Nanobody variants against a WG repeat-containing protein

The target is a WG repeat-containing protein from Campylobacterales, possibly a single domain of it.

Target sequence: MARVELNRRWGFIDRSGKFVIEPKFDDAWNFNEGLAGVKLNGKYGFIDKNGEFVIKPNFDDAWYFREGLASVGLNGKIGLIDKSGKFVIKPKFDDAWNFNEGLAGVKLNGKYGFIDKSGKIVIEPIFDDIDY

Starting nanobody (the binder), numbered sequentially along the chain: QVQLVESGGGLVQAGGSLTLSCVASGRTSDTYAIGWFRQAPGKEREFVAAISWRLSSTNYADSVKGRFTISRDDAKNTVYLQMNSLKPEETAVYYCAASELMGIRRRPRYYDYWGQGTQVTVSS

Computed backbone of the complex, before any changes:
């Protein structure tokens, strides 16, 4: 499936160009790991390939699932959720990177560190910058 | 794909101020961050400042902290760079750029889309 915009609404088409999910979202990410982040009425949630919400719209921002986790934004902070929408990390980071080889860079209170996929801080946020 | 257009460059006296604008159009929803870079003659592009497209996170090069402020106007899809107390060595072409990678990045290679640049000249 490919995401497409029609009349400023996002939906999803198959390879023949037929809508599988009719245009209705304010914004959309591509499907990854069976879920797509979508914006409806100003909030992000996640839908399955049938267009049904698995995770109801609740977040200010959302990114795609990688290795069973997705970053979400709430009140200017980033947290991590699993595919059921349960927080692995409640929103607290100022910025976050994608996981690479089991680690992700994070920014907390203006300082940089690293977390693992369980949300455990591996390298405390003490550095002034990272080149990641 | 996102398109970026810079404006606001020009000639300014040392110690003066200038505001650059970067208007984003096209597919902006994939953008994670907008950054400003500059390139003086004979030098590589260097990071100036960046702002997350949808979050409150910013990042500044040490050389501009306290003098430059990056901000955005979501209604206009525009990112601003307010440059105060400008120095002659800050004469350069200034570029805005967009990255789709999570985390604000400081290296040009992480930015996929670039504007045409706007000249800033700071006279002594």
């Amino acid at each position: 499936m490919a995401r497409v915009e029609l009349n400023r609404r996002w939906g999803f088409i198959d390879r023949s160009g037929k809508f599988v999910i009719e245009p209705k979202f304010d914004d959309a990410w591509n499907f990854n790991e069976g879920l797509a982040g979508v914006k409806l009425n100003g909030k992000y949630g996640f839908i399955d390939k049938n267009g049904e919400f698995v995770i109801k719209p609740n977040f200010d921002d959302a990114w795609y699932f990688r290795e069973g986790l997705a970053s979400v934004g709430l009140n200017g902070k980033i947290g991590l959720i699993d595919k059921s929408g349960k927080f692995v990390i409640k929103p607290k980071f100022d910025d976050a990177w994608n996981f690479n080889e089991g680690l992700a860079g994070v920014k907390l209170n203006g300082k940089y560190g690293f977390i693992d996929k369980s949300g455990k801080i591996v390298i405390e946020p003490i550095f002034d910058d990272i080149d990641y | 794909q996102v398109q970026l257009v810079e404006s606001g460059g020009g000639l300014v006296q040392a110690g003066g101020s200038l505001t650059l604008s970067c208007v984003a159009s096209g597919r902006t929803s994939d953008t994670y961050a907008i950054g400003w870079f500059r390139q003086a003659p004979g030098k590589e592009r260097e990071f100036v400042a960046a702002i997350s497209w949808r979050l409150s996170s910013t990042n500044y090069a040490d050389s501009v902290k306290g003098r430059f402020t990056i901000s955005r106007d979501d209604a206009k899809n525009t990112v601003y760079l307010q440059m105060n107390s400008l120095k002659p060595e800050e004469t350069a072409v200034y570029y805005c750029a967009a990255s789709e990678l999570m985390g604000i990045r400081r290296r040009p290679r992480y930015y996929d889309y670039w504007g045409q640049g706007t000249q800033v000249t700071v006279s002594s």

All structures and effects on binding described here are computed predictions, not measurements.

1. Binder methionine 102, in CDR3, is changed to proline. Met102 packs against target Trp63, Ser71, Ala96, Trp97 and Asn98. The edit is predicted to be deleterious, and the starting design stays as the current lead. The variant cannot be placed on the target with confidence. Proline probably lacks the reach to cover this tryptophan-rich patch, and its ring may distort the loop.

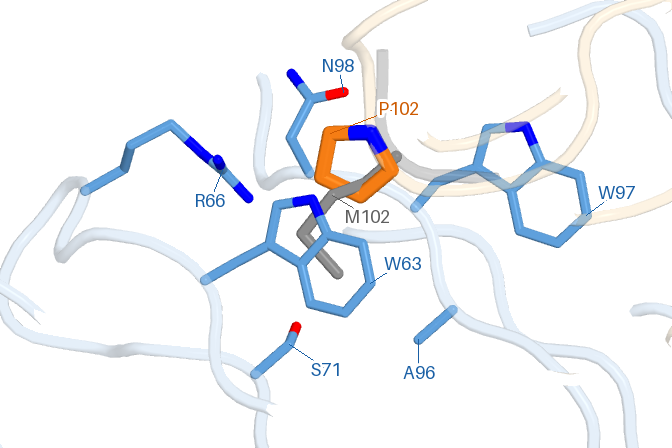
Methionine 102 to proline near target Trp63, Trp97 and Asn98, with the old side chain gray, the new one orange and target residues blue. Only one of the repeated predictions is pictured each time, with dashes for its possible hydrogen bonds; the text counts only contacts that most of the models share.

2. This variant changes CDR3 arginine 105 to lysine. Arg105 lies against target Trp97 and hydrogen-bonds to the backbone of target Tyr132. The predicted effect is deleterious, and no reliable binding geometry emerges. Lysine preserves the charge, so the likely loss is the flat guanidinium group, which can rest on an aromatic ring while donating hydrogen bonds.

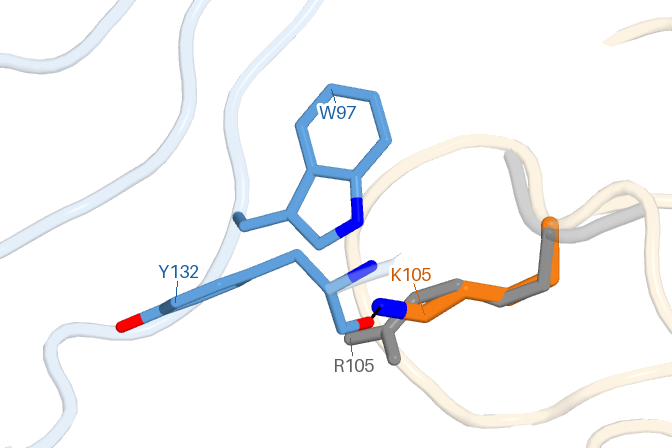
Arginine 105 to lysine, with target Trp97 and Tyr132.

3. Two edits are combined: leucine 55 to phenylalanine in CDR2 and methionine 102 to leucine in CDR3. Leu55 contacts target Trp63 and Ile78, and Met102 covers the patch around target Trp63 and Trp97. The pair is predicted to be beneficial and enters the current lead. Phe55 spreads over target strand residues Asp61, Ala62, Ser71, Val72, Gly73 and Ile78, whose small members plausibly leave room for a ring. Leu102 still packs on target Trp63, Trp97 and Asn98, and adds a backbone hydrogen bond to Asn98. Binder Arg54 gains packing on target Trp29 and Trp63, while binder Arg27 lets go of target Trp10 and Asp27. Neither edit can be credited alone.

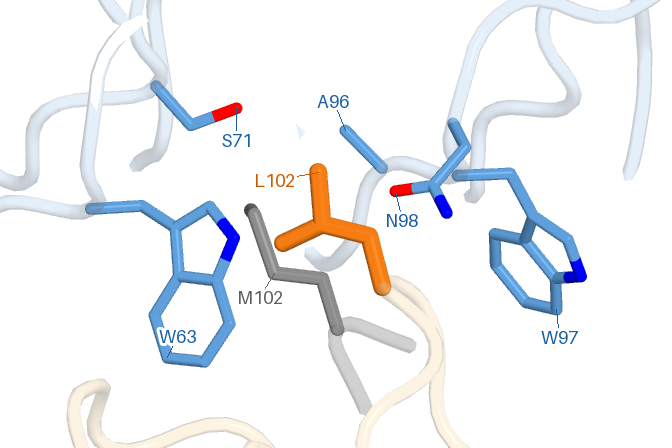
Methionine 102 to leucine, with target Trp63, Trp97 and Asn98.

4. CDR3 leucine 101, which only grazes target Asn98, is changed to proline. This edit is predicted to be deleterious and is dropped. Pro101 makes no persistent contact, and its neighbor Leu102 loses the backbone hydrogen bond to target Asn98, although CDR3 gains packing elsewhere. Proline may restrict the backbone just where the loop meets the target.

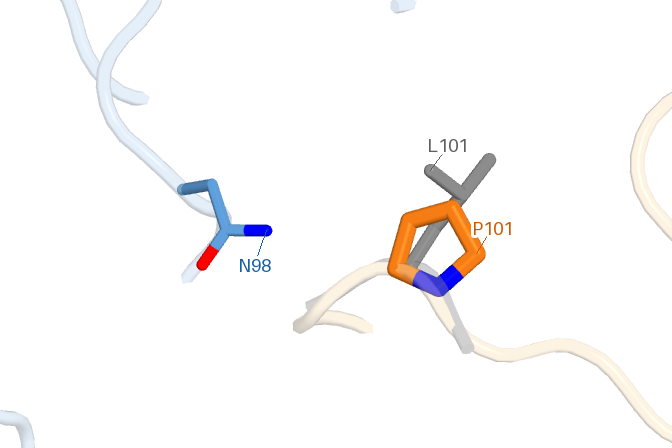
Leucine 101 to proline, with target Asn98.

5. Phenylalanine 55 is changed to histidine, and isoleucine 104 to lysine. Phe55 covers the strand surface around target Gly73 and Ile78, while Ile104, in CDR3, hydrogen-bonds through its backbone to target Asp95. Together the edits are predicted to be strongly deleterious, and both are discarded. The model finds no dependable complex. Each edit replaces a hydrophobic side chain with a polar one that may be costly to bury, but their contributions cannot be separated.

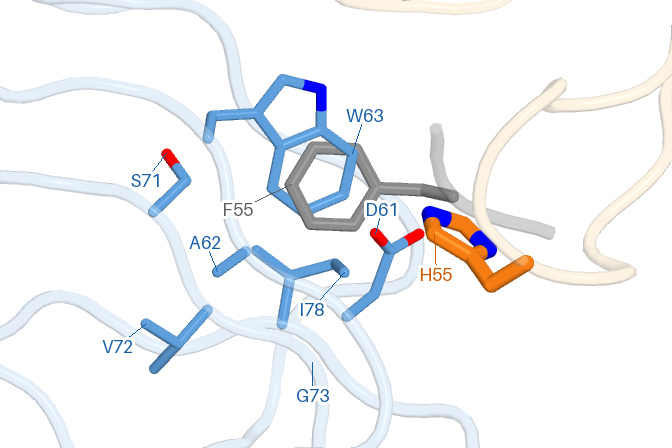
Phenylalanine 55 to histidine, with target Asp61, Trp63, Gly73 and Ile78.

6. In CDR1, threonine 31 is changed to isoleucine. Thr31 has only marginal contact with target Trp63. The variant is predicted to be deleterious, so threonine stays. Ile31 merely brushes target Trp29 and Trp63, and binder Ser57 stops packing on target Asp95. The contacts offer no clear explanation.

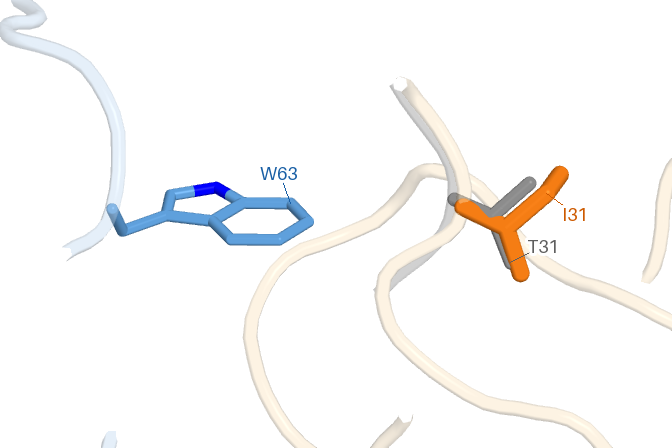
Threonine 31 to isoleucine, with target Trp63.

7. CDR1 aspartate 30 is changed to glutamate. In the current lead, Asp30 just reaches target Trp63. A beneficial effect is predicted, and the edit is carried forward. Glu30 packs against target Trp29. Since the charge is unchanged, the gain probably comes from the extra methylene, which lets the side chain lie along the indole ring.

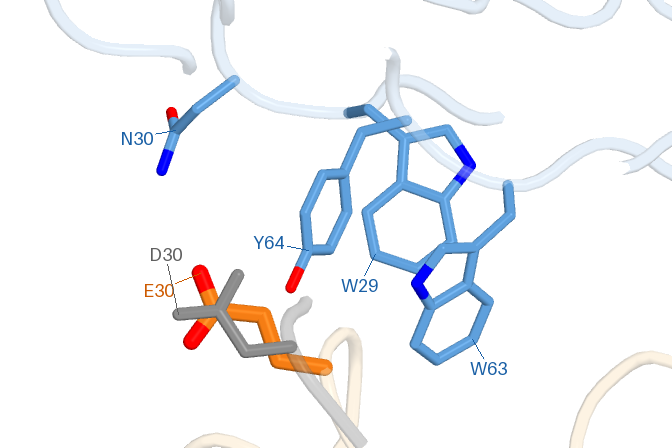
Aspartate 30 to glutamate, with target Trp29, Trp63 and Tyr64.

8. This variant changes arginine 27 to glutamate and serine 29 to histidine, both in CDR1. Arg27 has no lasting target contact at this stage, and Ser29 hydrogen-bonds to target Arg3. The combination is predicted to be beneficial and becomes the current lead. His29 packs on target Arg3 and Trp29 and hydrogen-bonds to the backbone of target Ala28, while Glu27 stays out of steady contact. Either the added packing or the charge reversal in the vicinity of target Arg3 could help, and the variant does not distinguish them.

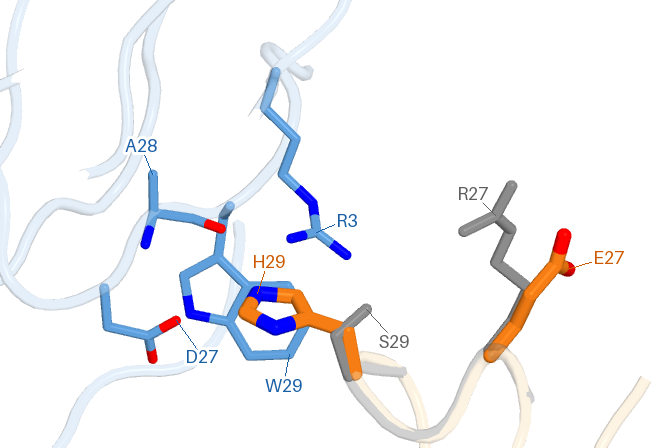
Serine 29 to histidine and arginine 27 to glutamate, with target Arg3, Asp27, Ala28 and Trp29.

9. CDR3 glycine 103 is changed to leucine. Gly103 forms a backbone-to-backbone hydrogen bond with target Ala96. The prediction is strongly deleterious, and glycine is retained. The variant has no well-defined position on the target. Such a close approach of the two main chains probably leaves no space for a bulky side chain.

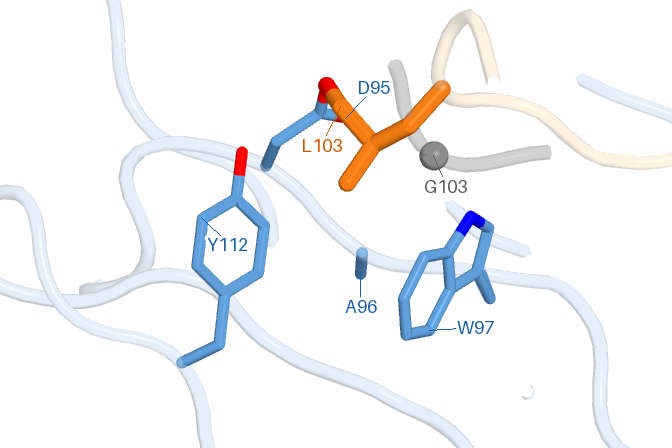
Glycine 103 to leucine, with target Asp95, Ala96 and Trp97.

10. Tyrosine 110, a CDR3 residue that hydrogen-bonds to target Asp131, is changed to leucine. The edit is predicted to be highly deleterious and is not kept. Leu110 scarcely reaches target Asp131. Binder Arg107 also loses its salt bridge to target Asp129, and Leu102 its backbone bond to target Asn98. Leucine has no hydroxyl to offer the carboxylate, and the wider losses suggest that tyrosine also supports the shape of the loop.

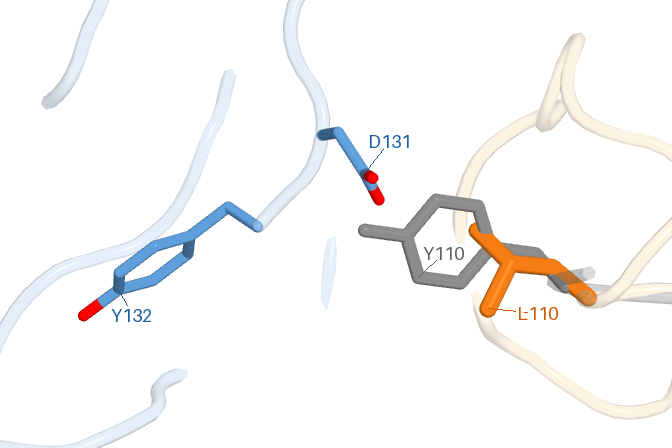
Tyrosine 110 to leucine, with target Asp131 and Tyr132.

11. In CDR2, serine 57 is changed to alanine. Ser57 hydrogen-bonds to the backbone of target Asp94 and packs on target Asp95. Alanine is predicted to be beneficial and joins the current lead. It gives up the hydrogen bond but keeps the packing, and binder Ser56 gains a hydrogen bond to the backbone of target Gly76. The hydroxyl may not have repaid the cost of shedding water, or its removal may let the loop settle better.

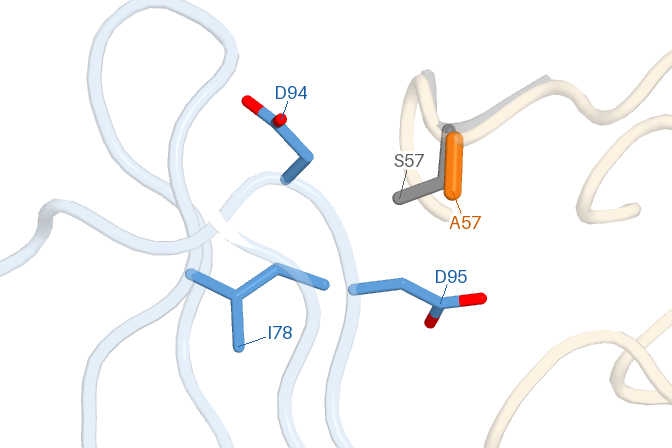
Serine 57 to alanine, with target Ile78, Asp94 and Asp95.

12. CDR2 arginine 54 is changed to lysine. Arg54 forms a salt bridge with target Asp27, hydrogen-bonds to target Tyr44, and packs on target Trp29, Asp61 and Trp63. The substitution is predicted to be deleterious, so arginine remains. Lys54 keeps only the tryptophan contacts, and binder His29 and Tyr32 lose some packing. A single amine apparently cannot span the polar partners that the broader guanidinium engages at once.

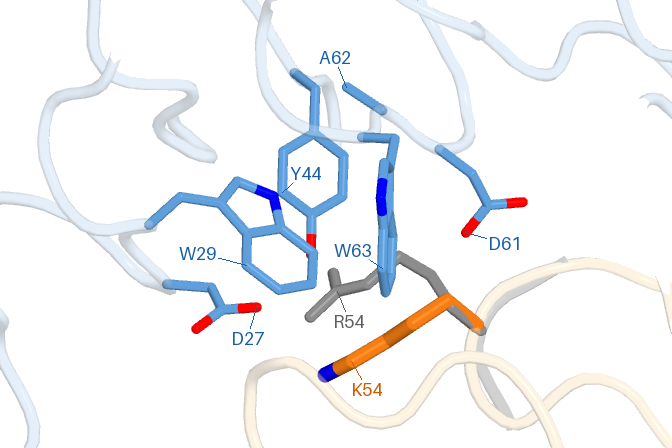
Arginine 54 to lysine, with target Asp27, Trp29, Tyr44 and Trp63.

13. Glycine 103, whose backbone pairs with that of target Ala96, is changed to arginine. The variant is predicted to be strongly deleterious and is set aside. As with leucine, no trustworthy complex is obtained, even though target Asp94 and Asp95 offer negative charge nearby. The shared result points to limited space, or to a backbone conformation that favors glycine.

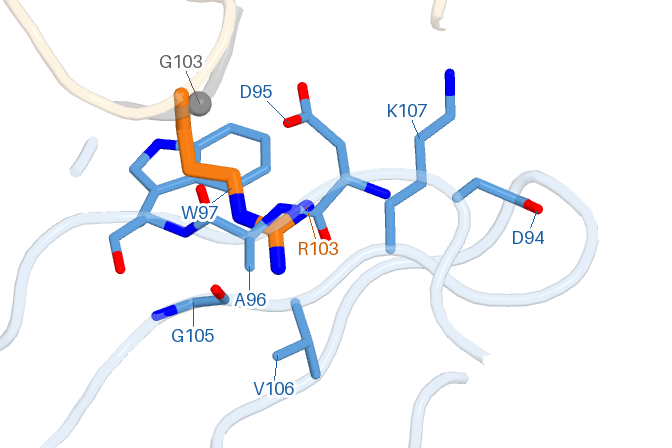
Glycine 103 to arginine, with the variant overlaid on the earlier design's pose near target Asp94, Asp95, Ala96 and Trp97.

14. Serine 56 is changed to glycine in CDR2, and arginine 109 to tyrosine in CDR3. Ser56 hydrogen-bonds to the backbone of target Gly76, and Arg109 forms a salt bridge with target Asp131. A large deleterious effect is predicted, and neither edit is adopted. Both new residues lack stable target contacts, and the salt bridge from binder Arg107 to target Asp129 also disappears. Reduced charge pairing, a looser CDR2, or both may be responsible.

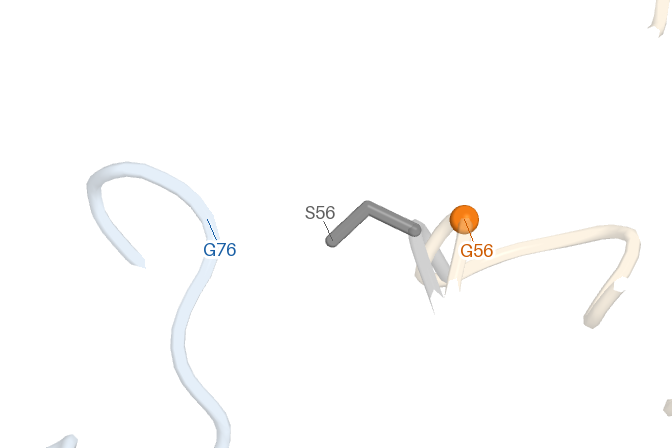
Serine 56 to glycine, with target Gly76.

15. Two CDR1 edits are made: histidine 29 to methionine and threonine 31 to valine. His29 packs on target Arg3, Asp27 and Trp29 and hydrogen-bonds to target Asp27 and the Ala28 backbone, whereas Thr31 grazes target Trp63. The pair is predicted to be neutral, leaving the current lead unchanged. Met29 keeps the packing on target Arg3 and Trp29 without the hydrogen bonds, Val31 remains peripheral, and binder Glu30 gains contact with target Tyr64. The histidine's hydrogen bonds seem dispensable, unless other changes offset their loss.

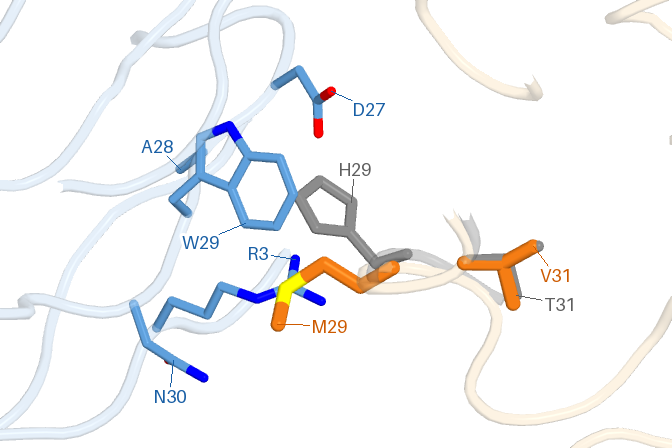
Histidine 29 to methionine and threonine 31 to valine, with target Arg3, Asp27, Ala28 and Trp29.

16. Leucine 102 is changed to arginine. Leu102 packs on target Trp63, Trp97 and Asn98, with a backbone hydrogen bond to Asn98. This edit is predicted to be markedly deleterious, and leucine is kept. Arg102 still touches target Trp97 and hydrogen-bonds to target Asn98 and the Tyr64 backbone, but no longer packs on target Trp63. The polar bonds probably cannot compensate for placing a charge in a hydrophobic site, close to target Arg66.

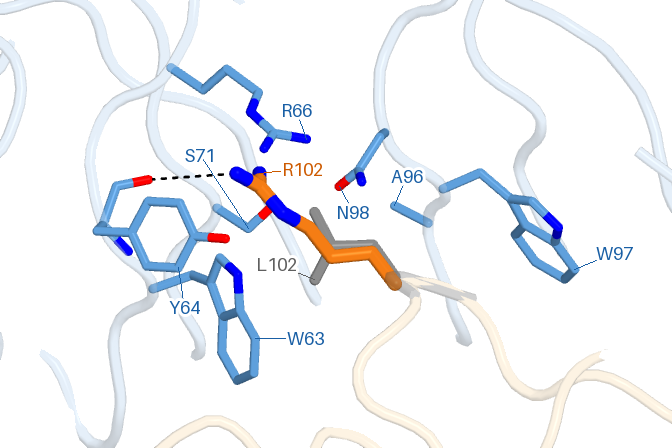
Leucine 102 to arginine, with target Trp63, Tyr64, Arg66, Trp97 and Asn98.

17. Histidine 29 is changed back to serine, and isoleucine 104 to leucine. His29 contacts target Arg3, Asp27, Ala28 and Trp29, and Ile104 bonds through its backbone to target Asp95. The predicted effect is neutral, and the current lead stands. Ser29 hydrogen-bonds to target Arg3, which also gains a salt bridge from binder Glu27, while Leu104 preserves the backbone bond. Both positions appear to tolerate these exchanges, which cautions against crediting histidine alone for the gain in variant 8.

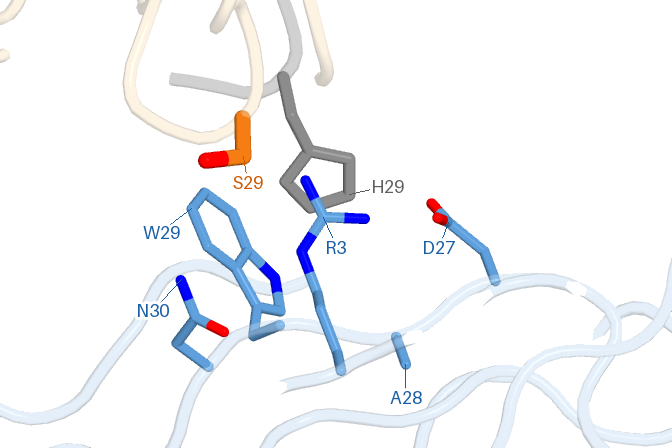
Histidine 29 to serine, with target Arg3, Asp27, Ala28 and Trp29.

18. CDR3 arginine 106, which forms a salt bridge with target Asp129, is changed to glycine. The edit is predicted to be strongly deleterious and is not carried forward. The model cannot settle on a binding mode. Glycine removes the charge pair and adds flexibility, either of which could unseat the loop.

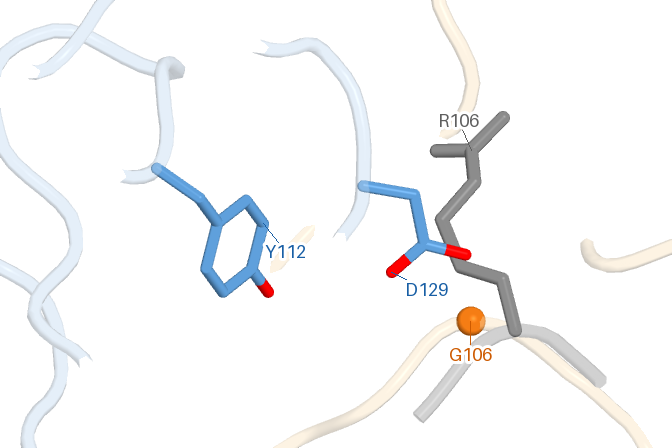
Arginine 106 to glycine, with target Tyr112 and Asp129.

The best design overall is variant 11, which differs from the start at Glu27, His29, Glu30, Phe55, Ala57 and Leu102. It is predicted to bind far better than the starting nanobody, through a confidently modelled interface.

Final sequence: QVQLVESGGGLVQAGGSLTLSCVASGETHETYAIGWFRQAPGKEREFVAAISWRFSATNYADSVKGRFTISRDDAKNTVYLQMNSLKPEETAVYYCAASELLGIRRRPRYYDYWGQGTQVTVSS

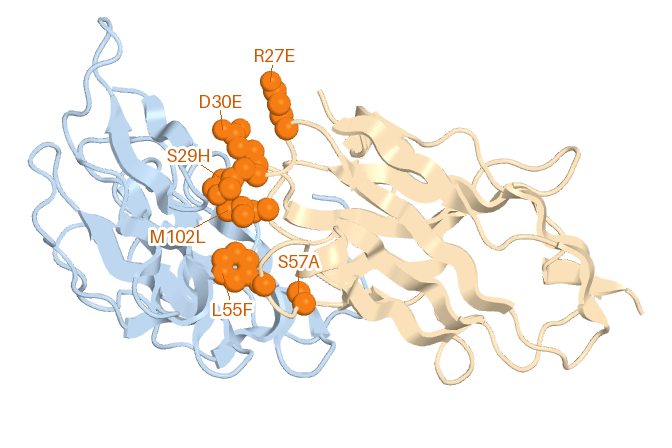
The final complex, with the target pale blue, the binder pale orange and side chains that differ from the start shown as orange spheres.

The predictions favor a binder that covers this target's tryptophans and pairs arginines with its aspartates. In CDR3, they favor a hydrophobic side chain at 102 against target Trp63 and Trp97, and glycine at 103, where the binder backbone meets target Ala96. Arg105 suits target Trp97, while Arg106, Arg107, Arg109 and Tyr110 engage target Asp129 and Asp131. Of that last group, only Arg106 and Tyr110 are tested individually.

In CDR2, the favored residues are arginine at 54 for target Asp27 and Tyr44, a small nonpolar residue at 57 beside target Asp95, and probably phenylalanine at 55, although that position is only ever edited alongside another. In CDR1, glutamate is preferred to aspartate at 30, against target Trp29, and position 29 appears permissive.

The predictions argue against proline at 101 or 102, arginine at 102, bulk at 103, isoleucine at 31, lysine in place of Arg54 or Arg105, and removal of the groups that reach target Asp129 and Asp131.